Minibinder designs against creatinine amidohydrolase

The target was creatinine amidohydrolase.

Target sequence: MKIEAMTWMQVEAYLQHDDRCVLPLGSTEQHGYLSLAVDNILPERLAEEVAGPLGVPVFPTLNYGVTPYFRAYPGSVTLRVQTYLSVIRDVLDSLYEQGFRRILLVNGHGGNSPAQGFAGEWSADHPGAQVLFHNWWNAPRTWQEVQRIDPVASHASWMENFPWTRLPGVELPQMQKPMTDLDRLRLLSPAQLRQTLGDGNYGGLYQRSDEDMLALWAVAVGETTELLERGWALATPDPAGGQT

Starting binder sequence: MSLEEFLERVENSPDMTFMEFQNLKRELMQQKKDEMTDEDWMRLSQAVKRFMEDKFLAEFMGR

The predicted pose of the binder on its target:
Amino acid sequence: MKIEAMTWMQVEAYLQHDDRCVLPLGSTEQHGYLSLAVDNILPERLAEEVAGPLGVPVFPTLNYGVTPYFRAYPGSVTLRVQTYLSVIRDVLDSLYEQGFRRILLVNGHGGNSPAQGFAGEWSADHPGAQVLFHNWWNAPRTWQEVQRIDPVASHASWMENFPWTRLPGVELPQMQKPMTDLDRLRLLSPAQLRQTLGDGNYGGLYQRSDEDMLALWAVAVGETTELLERGWALATPDPAGGQT
Amino acid sequence: MSLEEFLERVENSPDMTFMEFQNLKRELMQQKKDEMTDEDWMRLSQAVKRFMEDKFLAEFMGR
């Protein structure tokens, strides 16, 4: 259940019987012809579809992430790594103090990866806490489905073009963009990256059928659900009587 | 090219470039008339993920 639909008293009651929560991690950055908020929309929707039926709280998405390489694409906003980790720390500290212990981070953006190492360090300092860092799009079953549908998949390609990331009135190219040469991109400045990459699609088709995309989404929901239900390492003592 | 041949070439070529990997994968997919099983897709997906994580972590994580 999204926090926006809960009172603090309902969270207090929830914490009598469960200690799980979900925090979506996003980024506001170029996605070619798709929404600038793709990386916010996808993990937020995934978290809601997974956690809603289970009654697990979903906190507001962290809509700004670490994306310095897209600074030349207007609408793309990057945080410094230090700032991003400070935000993550403050959020995790608040959740822990209140009694949350099993925290699933549903990450929508690869540039947020510093938070994965930080979560390990943070967990080591916080008795009873378990933090899972879940890159939803390349988790094993989800990534297998991406490859099965079309092995040419990338940032801002068809693999991110869902009904809810597509923008009304925006026409997409009807061709398969050649894959970008990643060996050549790693050292480019943001300006050089935009000059080389162009529209922002790293390669592949811009769109596939809704049937394909909904099949992919179903796999992602199932895999993320399994993680939220059964991904935790060891049972912790439960003075309130249940763990799920 | 078979999936086994693809996997061996990737494993035995520690300096394979991204474009070489993509070309090899394209060659494998051109044999799509031979149906890949669910296990085959799992093995391919794991190899792709490992290649990206080992050699292009920043780019892979930047998706």
């Amino acid at each position: 259940m999204k926090i926006e639909a809960m009172t603090w008293m309902q969270v207090e009651a929830y914490l009598q019987h469960d200690d799980r929560c979900v925090l979506p991690l996003g980024s506001t950055e170029q996605h070619g012809y798709l929404s600038l908020a793709v990386d916010n929309i996808l993990p937020e929707r995934l978290a809601e579809e997974v956690a809603g039926p289970l009654g697990v709280p979903v906190f507001p998405t962290l809509n700004y992430g670490v994306t310095p390489y897209f600074r030349a694409y207007p609408g793309s906003v990057t945080l410094r790594v230090q700032t991003y980790l400070s935000v993550i720390r403050d959020v995790l500290d608040s959740l822990y103090e209140q009694g949350f212990r099993r925290i699933l981070l549903v990450n929508g953006h690869g540039g947020n990866s510093p938070a994965q190492g930080f979560a390990g360090e943070w967990s080591a300092d916080h008795p009873g806490a378990q933090v899972l860092f879940h890159n939803w799009w390349n988790a094993p079953r989800t990534w297998q489905e991406v490859q099965r549908i079309d092995p040419v998949a990338s940032h801002a390609s068809w693999m991110e073009n869902f009904p809810w990331t597509r923008l009304p009135g925006v026409e997409l190219p009807q061709m398969q963009k050649p894959m970008t040469d990643l060996d050549r991109l790693r050292l480019l400045s943001p300006a050089q990256l935009r000059q080389t990459l162009g529209d922002g699609n790293y390669g592949g088709l811009y769109q596939r059928s809704d049937e394909d995309m909904l099949a992919l989404w179903a796999v992602a929901v199932g895999e993320t659900t399994e993680l939220l239900e059964r991904g935790w390492a060891l049972a912790t003592p439960d003075p309130a009587g249940g763990q799920t | 090219m078979s999936l086994e041949e693809f996997l061996e070439r990737v494993e035995n070529s520690p300096d394979m470039t991204f474009m070489e990997f993509q070309n090899l994968k394209r060659e494998l997919m051109q044999q799509k008339k031979d149906e890949m099983t669910d296990e085959d897709w799992m093995r391919l997906s794991q190899a792709v993920k490992r290649f990206m994580e080992d050699k292009f972590l920043a780019e892979f994580m930047g998706r």

All complexes were modelled, and all binding outcomes were predicted from them rather than measured.

1. W41S/K49H was predicted to be very harmful relative to the starting design. Binder Trp41, in helix 3, had rested against target Gln144, Gln147 and Arg148, and binder Lys49 had hydrogen-bonded to the backbone of target Asn138. The variant could not be placed reliably, so its contacts were unknown. Serine probably could not cover the surface that the indole ring had covered, but either edit may have caused the loss.

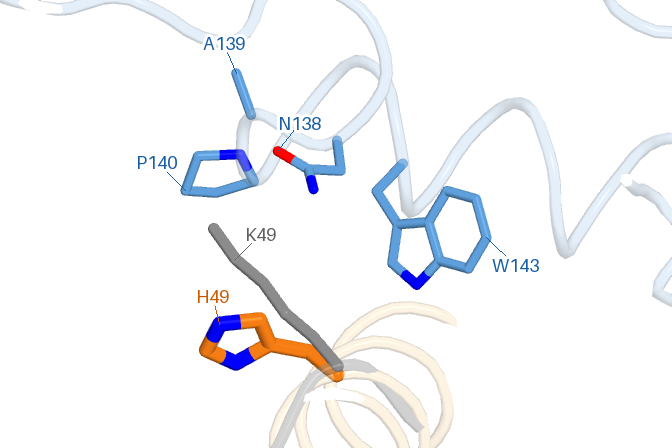
K49H laid onto the earlier design's pose, with the old side chain in gray, the new one in orange, and target Asn138, Ala139, Pro140 and Trp143 in blue. Here and below, any dashes link polar atoms that lie close in one sampled model; the text counts only contacts that most of the models share.

2. M19Q, also made in the starting design, was expected to reduce affinity sharply. Binder Met19, in helix 2, had lain against target Asp181, and with glutamine there the model gave no dependable binding arrangement. A polar amide may suit this spot less than methionine's nonpolar chain, though the old contact hardly explained so large a loss.

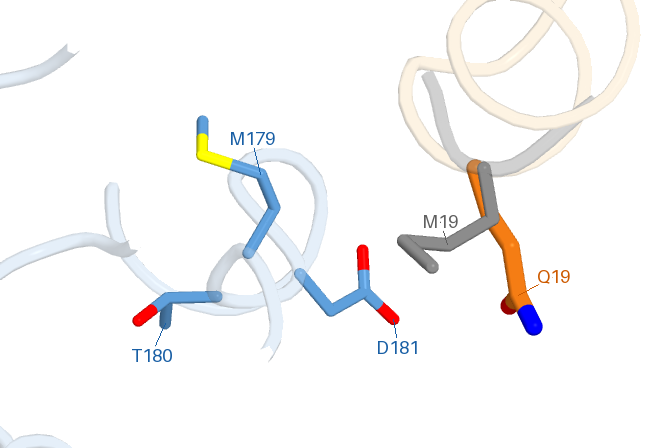
M19Q beside target Met179, Thr180 and Asp181.

3. With W41Q/M61H, the binder underperformed the starting design in silico by a wide margin. The edits removed the binder's ring from target Gln144, Gln147 and Arg148, and replaced a helix 4 methionine that only grazed target Trp137. The new complex was too uncertain to interpret. Binder Trp41 had the more extensive contacts, making its loss the likelier cause, but the edits were not separated.

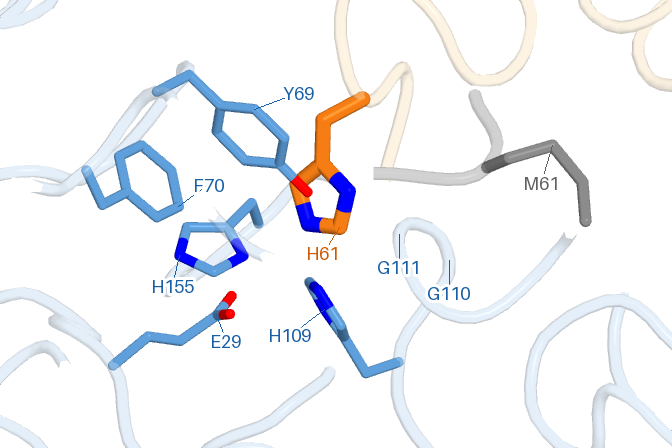
M61H laid onto the earlier design's pose, among target residues including Tyr69, Phe70, His109 and His155.

4. F56G/E59D was expected to enhance affinity greatly, and this became the best design so far. Binder Phe56, in the loop before helix 4, had leaned on target Leu182 and Asp183, whereas the glycine hydrogen-bonded through its backbone to target Arg186. Binder Glu59 had only brushed target Leu182 and Arg186, while the aspartate sat against target Gly110 and hydrogen-bonded to Ser113. Binder Lys55 and Leu57 also gained contacts with target Arg186, as did binder Phe18 with target Asp181. A more flexible loop may have let helix 4 settle differently, although neither edit could be credited alone.

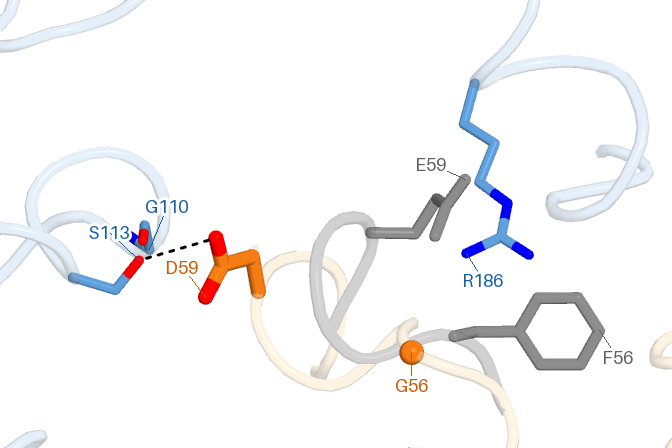
F56G/E59D with target Gly110, Ser113 and Arg186, the old binder laid onto the new pose.

5. D59Q was predicted to be harmful and was not kept. The binder's glutamine stayed against target Gly110 but lacked the aspartate's hydrogen bond to target Ser113. Nearby, binder Phe60 gained contact with target Leu182, and binder Arg63 lost contact with target His155. The longer side chain may have fitted poorly here and shifted the end of the binder.

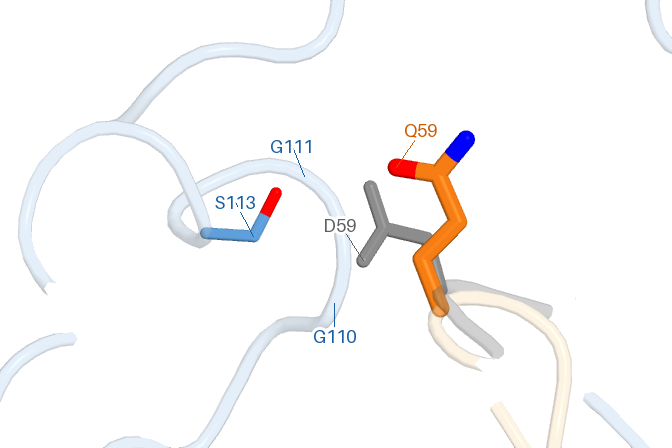
D59Q near target Gly110, Gly111 and Ser113.

6. The L57I/G62A design underperformed the best design so far in silico. Binder Leu57 had touched target Leu182 and Arg186, but isoleucine reached only Leu182. Binder Ala62 made a packing contact and a backbone hydrogen bond with target Trp137, which the glycine had merely skimmed. Meanwhile, binder Met61 lost its own backbone bond to Trp137 and its contacts with target Asn138 and Trp143. Either the branching of isoleucine or the added methyl group could have disturbed the fit.

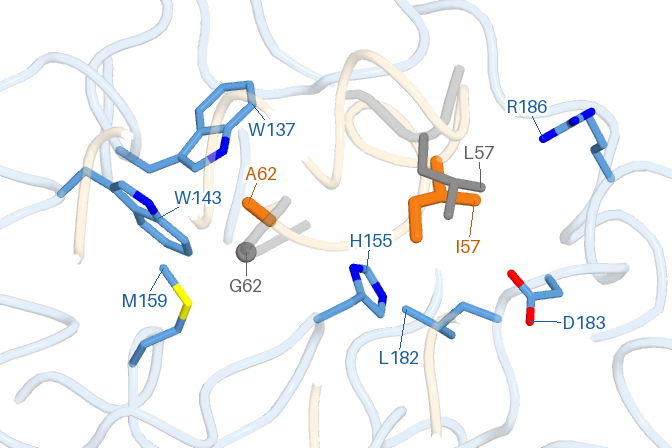
L57I/G62A with target residues including Trp137, Trp143, Leu182 and Arg186.

7. For Q22R/D59S, a large reduction in affinity was expected. Binder Arg22, in helix 2, kept the glutamine's contact with target Met179, and binder Ser59 stayed on target Gly110 without bonding to Ser113. Binder Phe18 lost its contact with target Asp181, and binder Gly56 its backbone bond to target Arg186. These scattered losses suggested a wider shift of the binder, which this design alone could not assign to either edit.

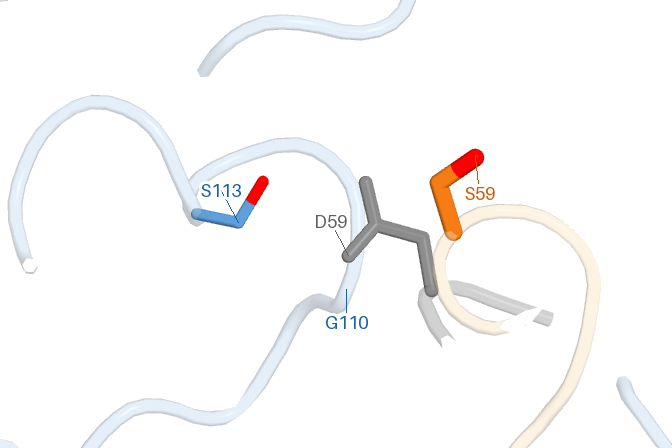
D59S beside target Gly110 and Ser113.

8. M29W strongly outperformed the best design so far in silico and was carried forward with F56G/E59D. Binder Met29, in helix 2, had touched only target Pro151. Tryptophan spread over target Ile149, Asp150 and Pro151 and hydrogen-bonded to the backbone at Gln147 and Arg148. Binder Gln22 and Arg26 also gained contacts with Pro151, although binder Gly56 and Phe60 lost theirs with target Arg186, and binder Arg63 with target His155. The indole probably suited this junction of helix and loop because it offers both a broad face and an NH donor for backbone carbonyls.

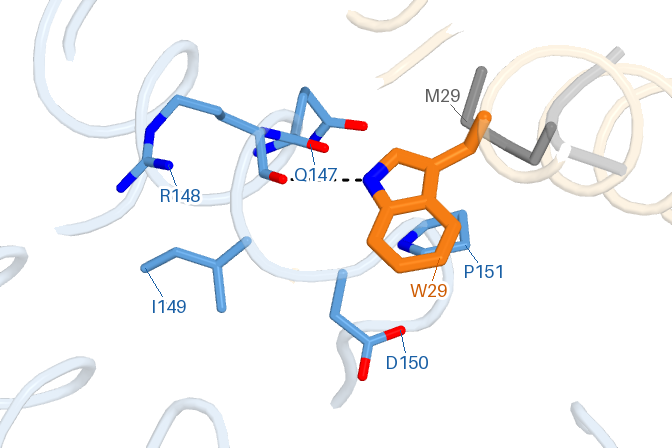
M29W alongside target Gln147, Arg148, Ile149, Asp150 and Pro151.

9. M19R/K25N was expected to reduce affinity relative to this new best design. Binder Arg19 still lay against target Asp181, but no salt bridge appeared. Binder Lys25 had hydrogen-bonded to target Gln147 and the Pro151 backbone, and asparagine scarcely reached either. Binder Trp29 also lost its bond to the Gln147 backbone, and binder Arg26 its contact with Pro151. Shortening residue 25 plausibly loosened this part of helix 2, though M19R may have contributed.

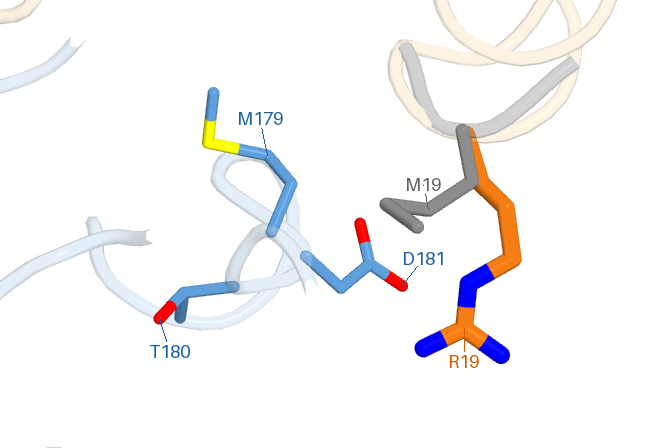
M19R next to target Met179, Thr180 and Asp181.

10. Together, V48F/R63L were predicted to be harmful. Binder Phe48 met target Trp143, as valine had. The binder's terminal Arg63 had formed salt bridges with target Asp39 and Glu160, bonded to the Gly108 backbone and rested on Trp137, whereas leucine lay against target Ser154 and His155. Binder Phe18, Ser45 and Phe60 lost packing with target Asp181, Trp143 and Tyr202, respectively. The cost could have come from crowding at helix 3, from polar contacts that leucine did not replace, or from both.

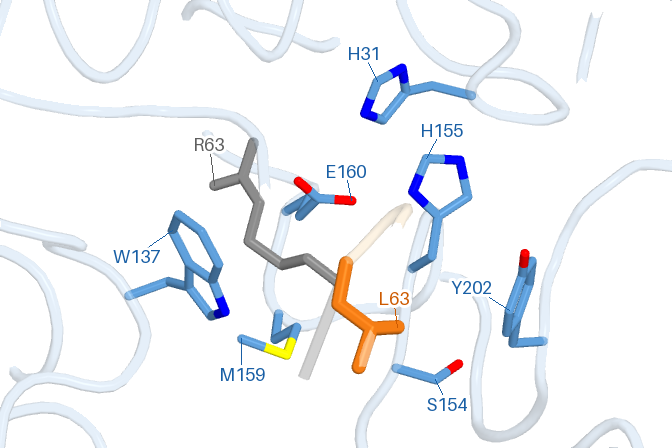
R63L among target residues including Trp137, Ser154, His155 and Glu160.

11. F60Y was predicted to be harmless but offered no gain, so phenylalanine was retained. Both rings at this helix 4 position of the binder lay against target Leu182 and Tyr202. The added hydroxyl made no new hydrogen bond to the target and apparently caused no crowding.

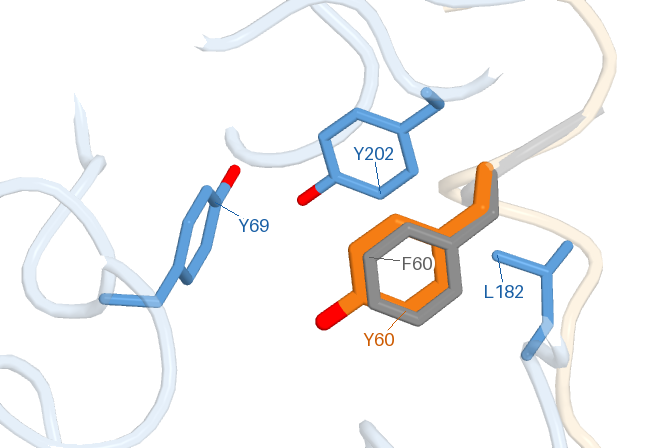
F60Y with target Tyr69, Leu182 and Tyr202.

12. S45W/V48L underperformed in silico against the best design so far. Binder Ser45 had sat against target Trp143 and Gln144, with a backbone hydrogen bond to Trp143. Tryptophan instead covered target Pro140 and Trp143 and bonded to the Asn138 backbone, while binder Leu48 kept valine's contact with Trp143. Helix 3 gained further contacts, but binder Gln22 lost those with target Pro151 and Met179, and binder Phe18 that with target Asp181. Added bulk on helix 3 may have tilted helix 2 out of position.

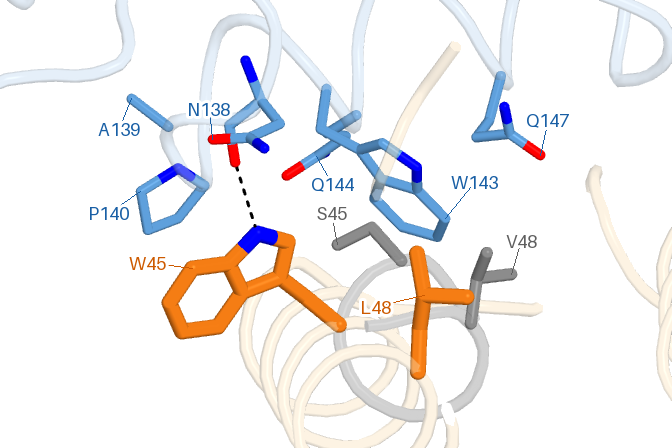
S45W/V48L facing target residues including Asn138, Pro140, Trp143 and Gln144.

13. R26K/D59S was expected to leave affinity about the same and was not adopted. Binder Lys26 preserved arginine's contact with target Pro151 and also reached Val152. Binder Ser59 gave up the hydrogen bond to target Ser113 and only grazed Gly110. Unless the lysine compensated, that bond seemed dispensable. This pointed toward Q22R as the main problem in design 7, although that design lacked the binder's Trp29.

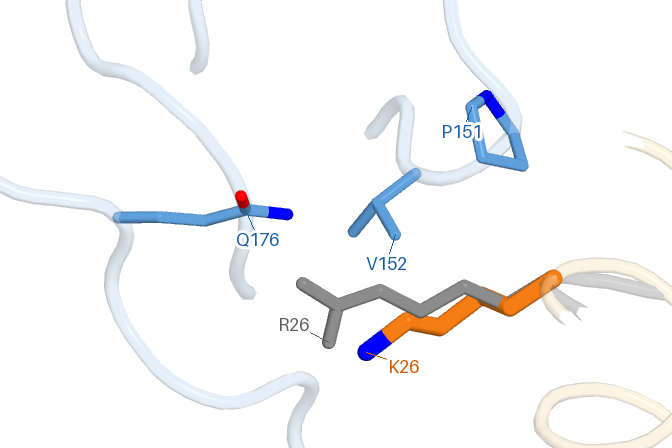
R26K near target Pro151, Val152 and Gln176.

14. The F60E design performed about as well in silico as the best design so far, which stayed unchanged. Glutamate made only slight contact with target Leu182, Leu185 and Tyr202, where the binder's ring had rested on Leu182 and Tyr202. Binder Met61 also lost its backbone bond to target Trp137 and its contact with Asn138. Aromatic packing at binder position 60 therefore appeared to contribute little.

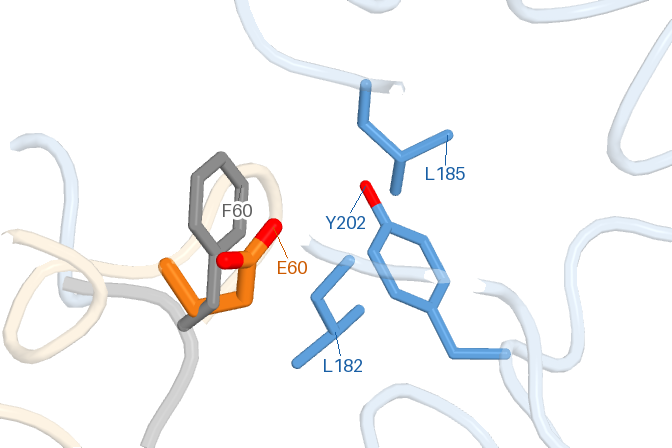
F60E beside target Leu182, Leu185 and Tyr202.

15. W41Y/G62V was predicted to be severely harmful. Binder Tyr41 retained tryptophan's partners, target Gln144, Gln147 and Arg148, and binder Val62 rested on target Trp137, which glycine had only brushed. Binder Phe60 and Arg63 gained contacts with target Arg186 and His155, respectively, while binder Arg26 lost target Pro151. These changes did not explain the size of the loss. A smaller ring at 41 or a branched residue in the binder's terminal loop might have been responsible.

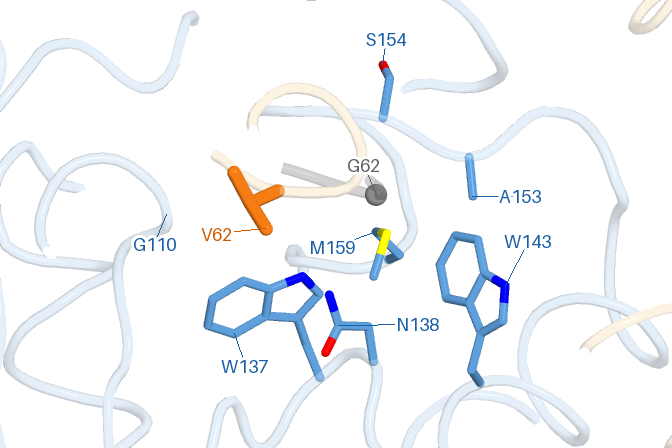
G62V among target residues including Trp137, Trp143, Ser154 and Met159.

16. L44F was expected to reduce affinity. Binder Leu44, in helix 3, had hardly reached target Gln147. Phenylalanine made fuller contact with it, as did binder Val48, while binder Arg26 lost its contact with target Pro151. As in design 12, a larger side chain on helix 3 may have gained local contact at the expense of helix 2.

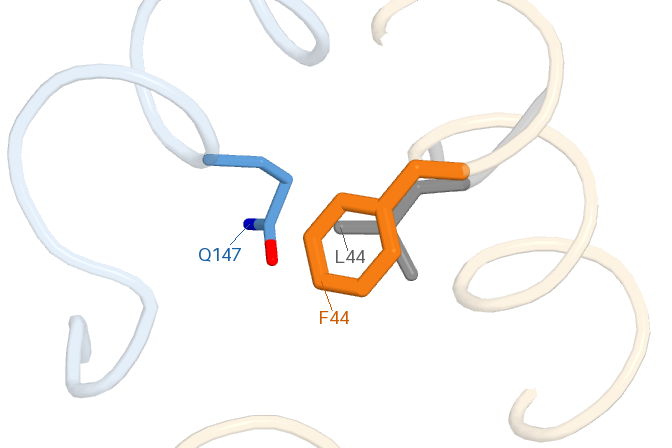
L44F next to target Gln147.

17. F60I/R63P was predicted to be helpful, and both edits were kept. Binder Ile60 rested on target Arg186, where phenylalanine had met Leu182 and Tyr202. Binder Pro63 gave up arginine's salt bridges, but its backbone hydrogen-bonded to target His109 and Gly110, and it lay against Trp137 and Glu160. Binder Met61 moved from target Trp137, Asn138 and Trp143 to Ser154 and Leu182, and binder Val48 gained target Gln147. Proline may have held the tail in a shape suited to backbone bonding, although its effect was not separated from that of F60I.

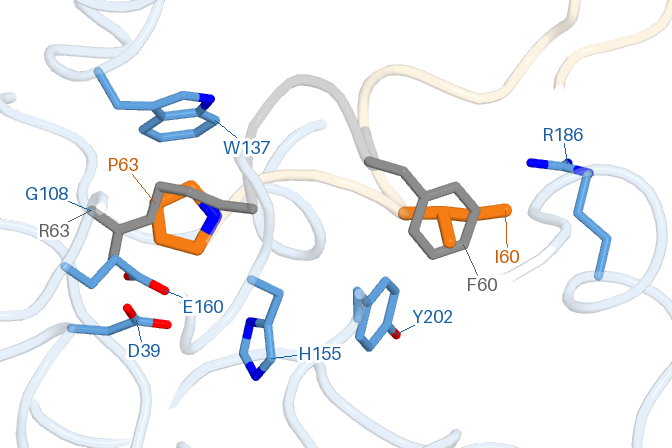
F60I/R63P with target residues including Asp39, Trp137, Glu160, Arg186 and Tyr202.

Design 17 was the best overall. It carried M29W/F56G/E59D/F60I/R63P, had a confidently modelled interface and far outperformed the starting design in silico.

Final binder sequence: MSLEEFLERVENSPDMTFMEFQNLKRELWQQKKDEMTDEDWMRLSQAVKRFMEDKGLADIMGP

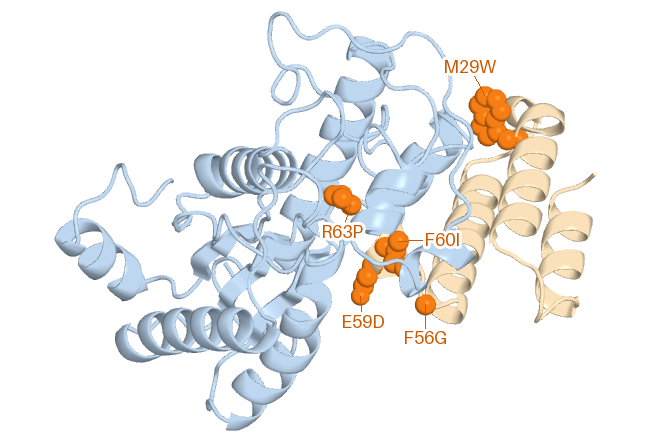
The whole final complex, with the target in pale blue, the binder in pale orange and the side chains that differ from the start as orange spheres.

On binder helix 2, the predictions favored tryptophan at 29, covering target Ile149 to Pro151 and bonding to the adjacent backbone. This was the only gain traced to a single edit. Beside it, the best design kept a long hydrogen-bond donor, Lys25, and a neutral polar residue, Gln22, while binder Phe18 and Met19 supplied nonpolar contact along target Met179 to Leu182. On helix 3, the predictions favored keeping Trp41 against target Gln144, Gln147 and Arg148, although it was never edited alone, with the small Ser45 and Val48 facing target Trp143.

Toward the binder's C terminus, the predictions favored glycine at 56 and 62, a short polar residue at 59, and Ile60 paired with Pro63. In that combination, the binder's backbone hydrogen-bonded to target His109, Gly110, His155 and Arg186. Binder position 60 tolerated both aromatic and acidic side chains. The clearest things to avoid in the binder were glutamine at 19 or 59 and phenylalanine at 44. Paired edits also argued, less firmly, against arginine at 22, a shorter residue at 25, and added bulk at 45, 48 or 62, even where it made new contacts.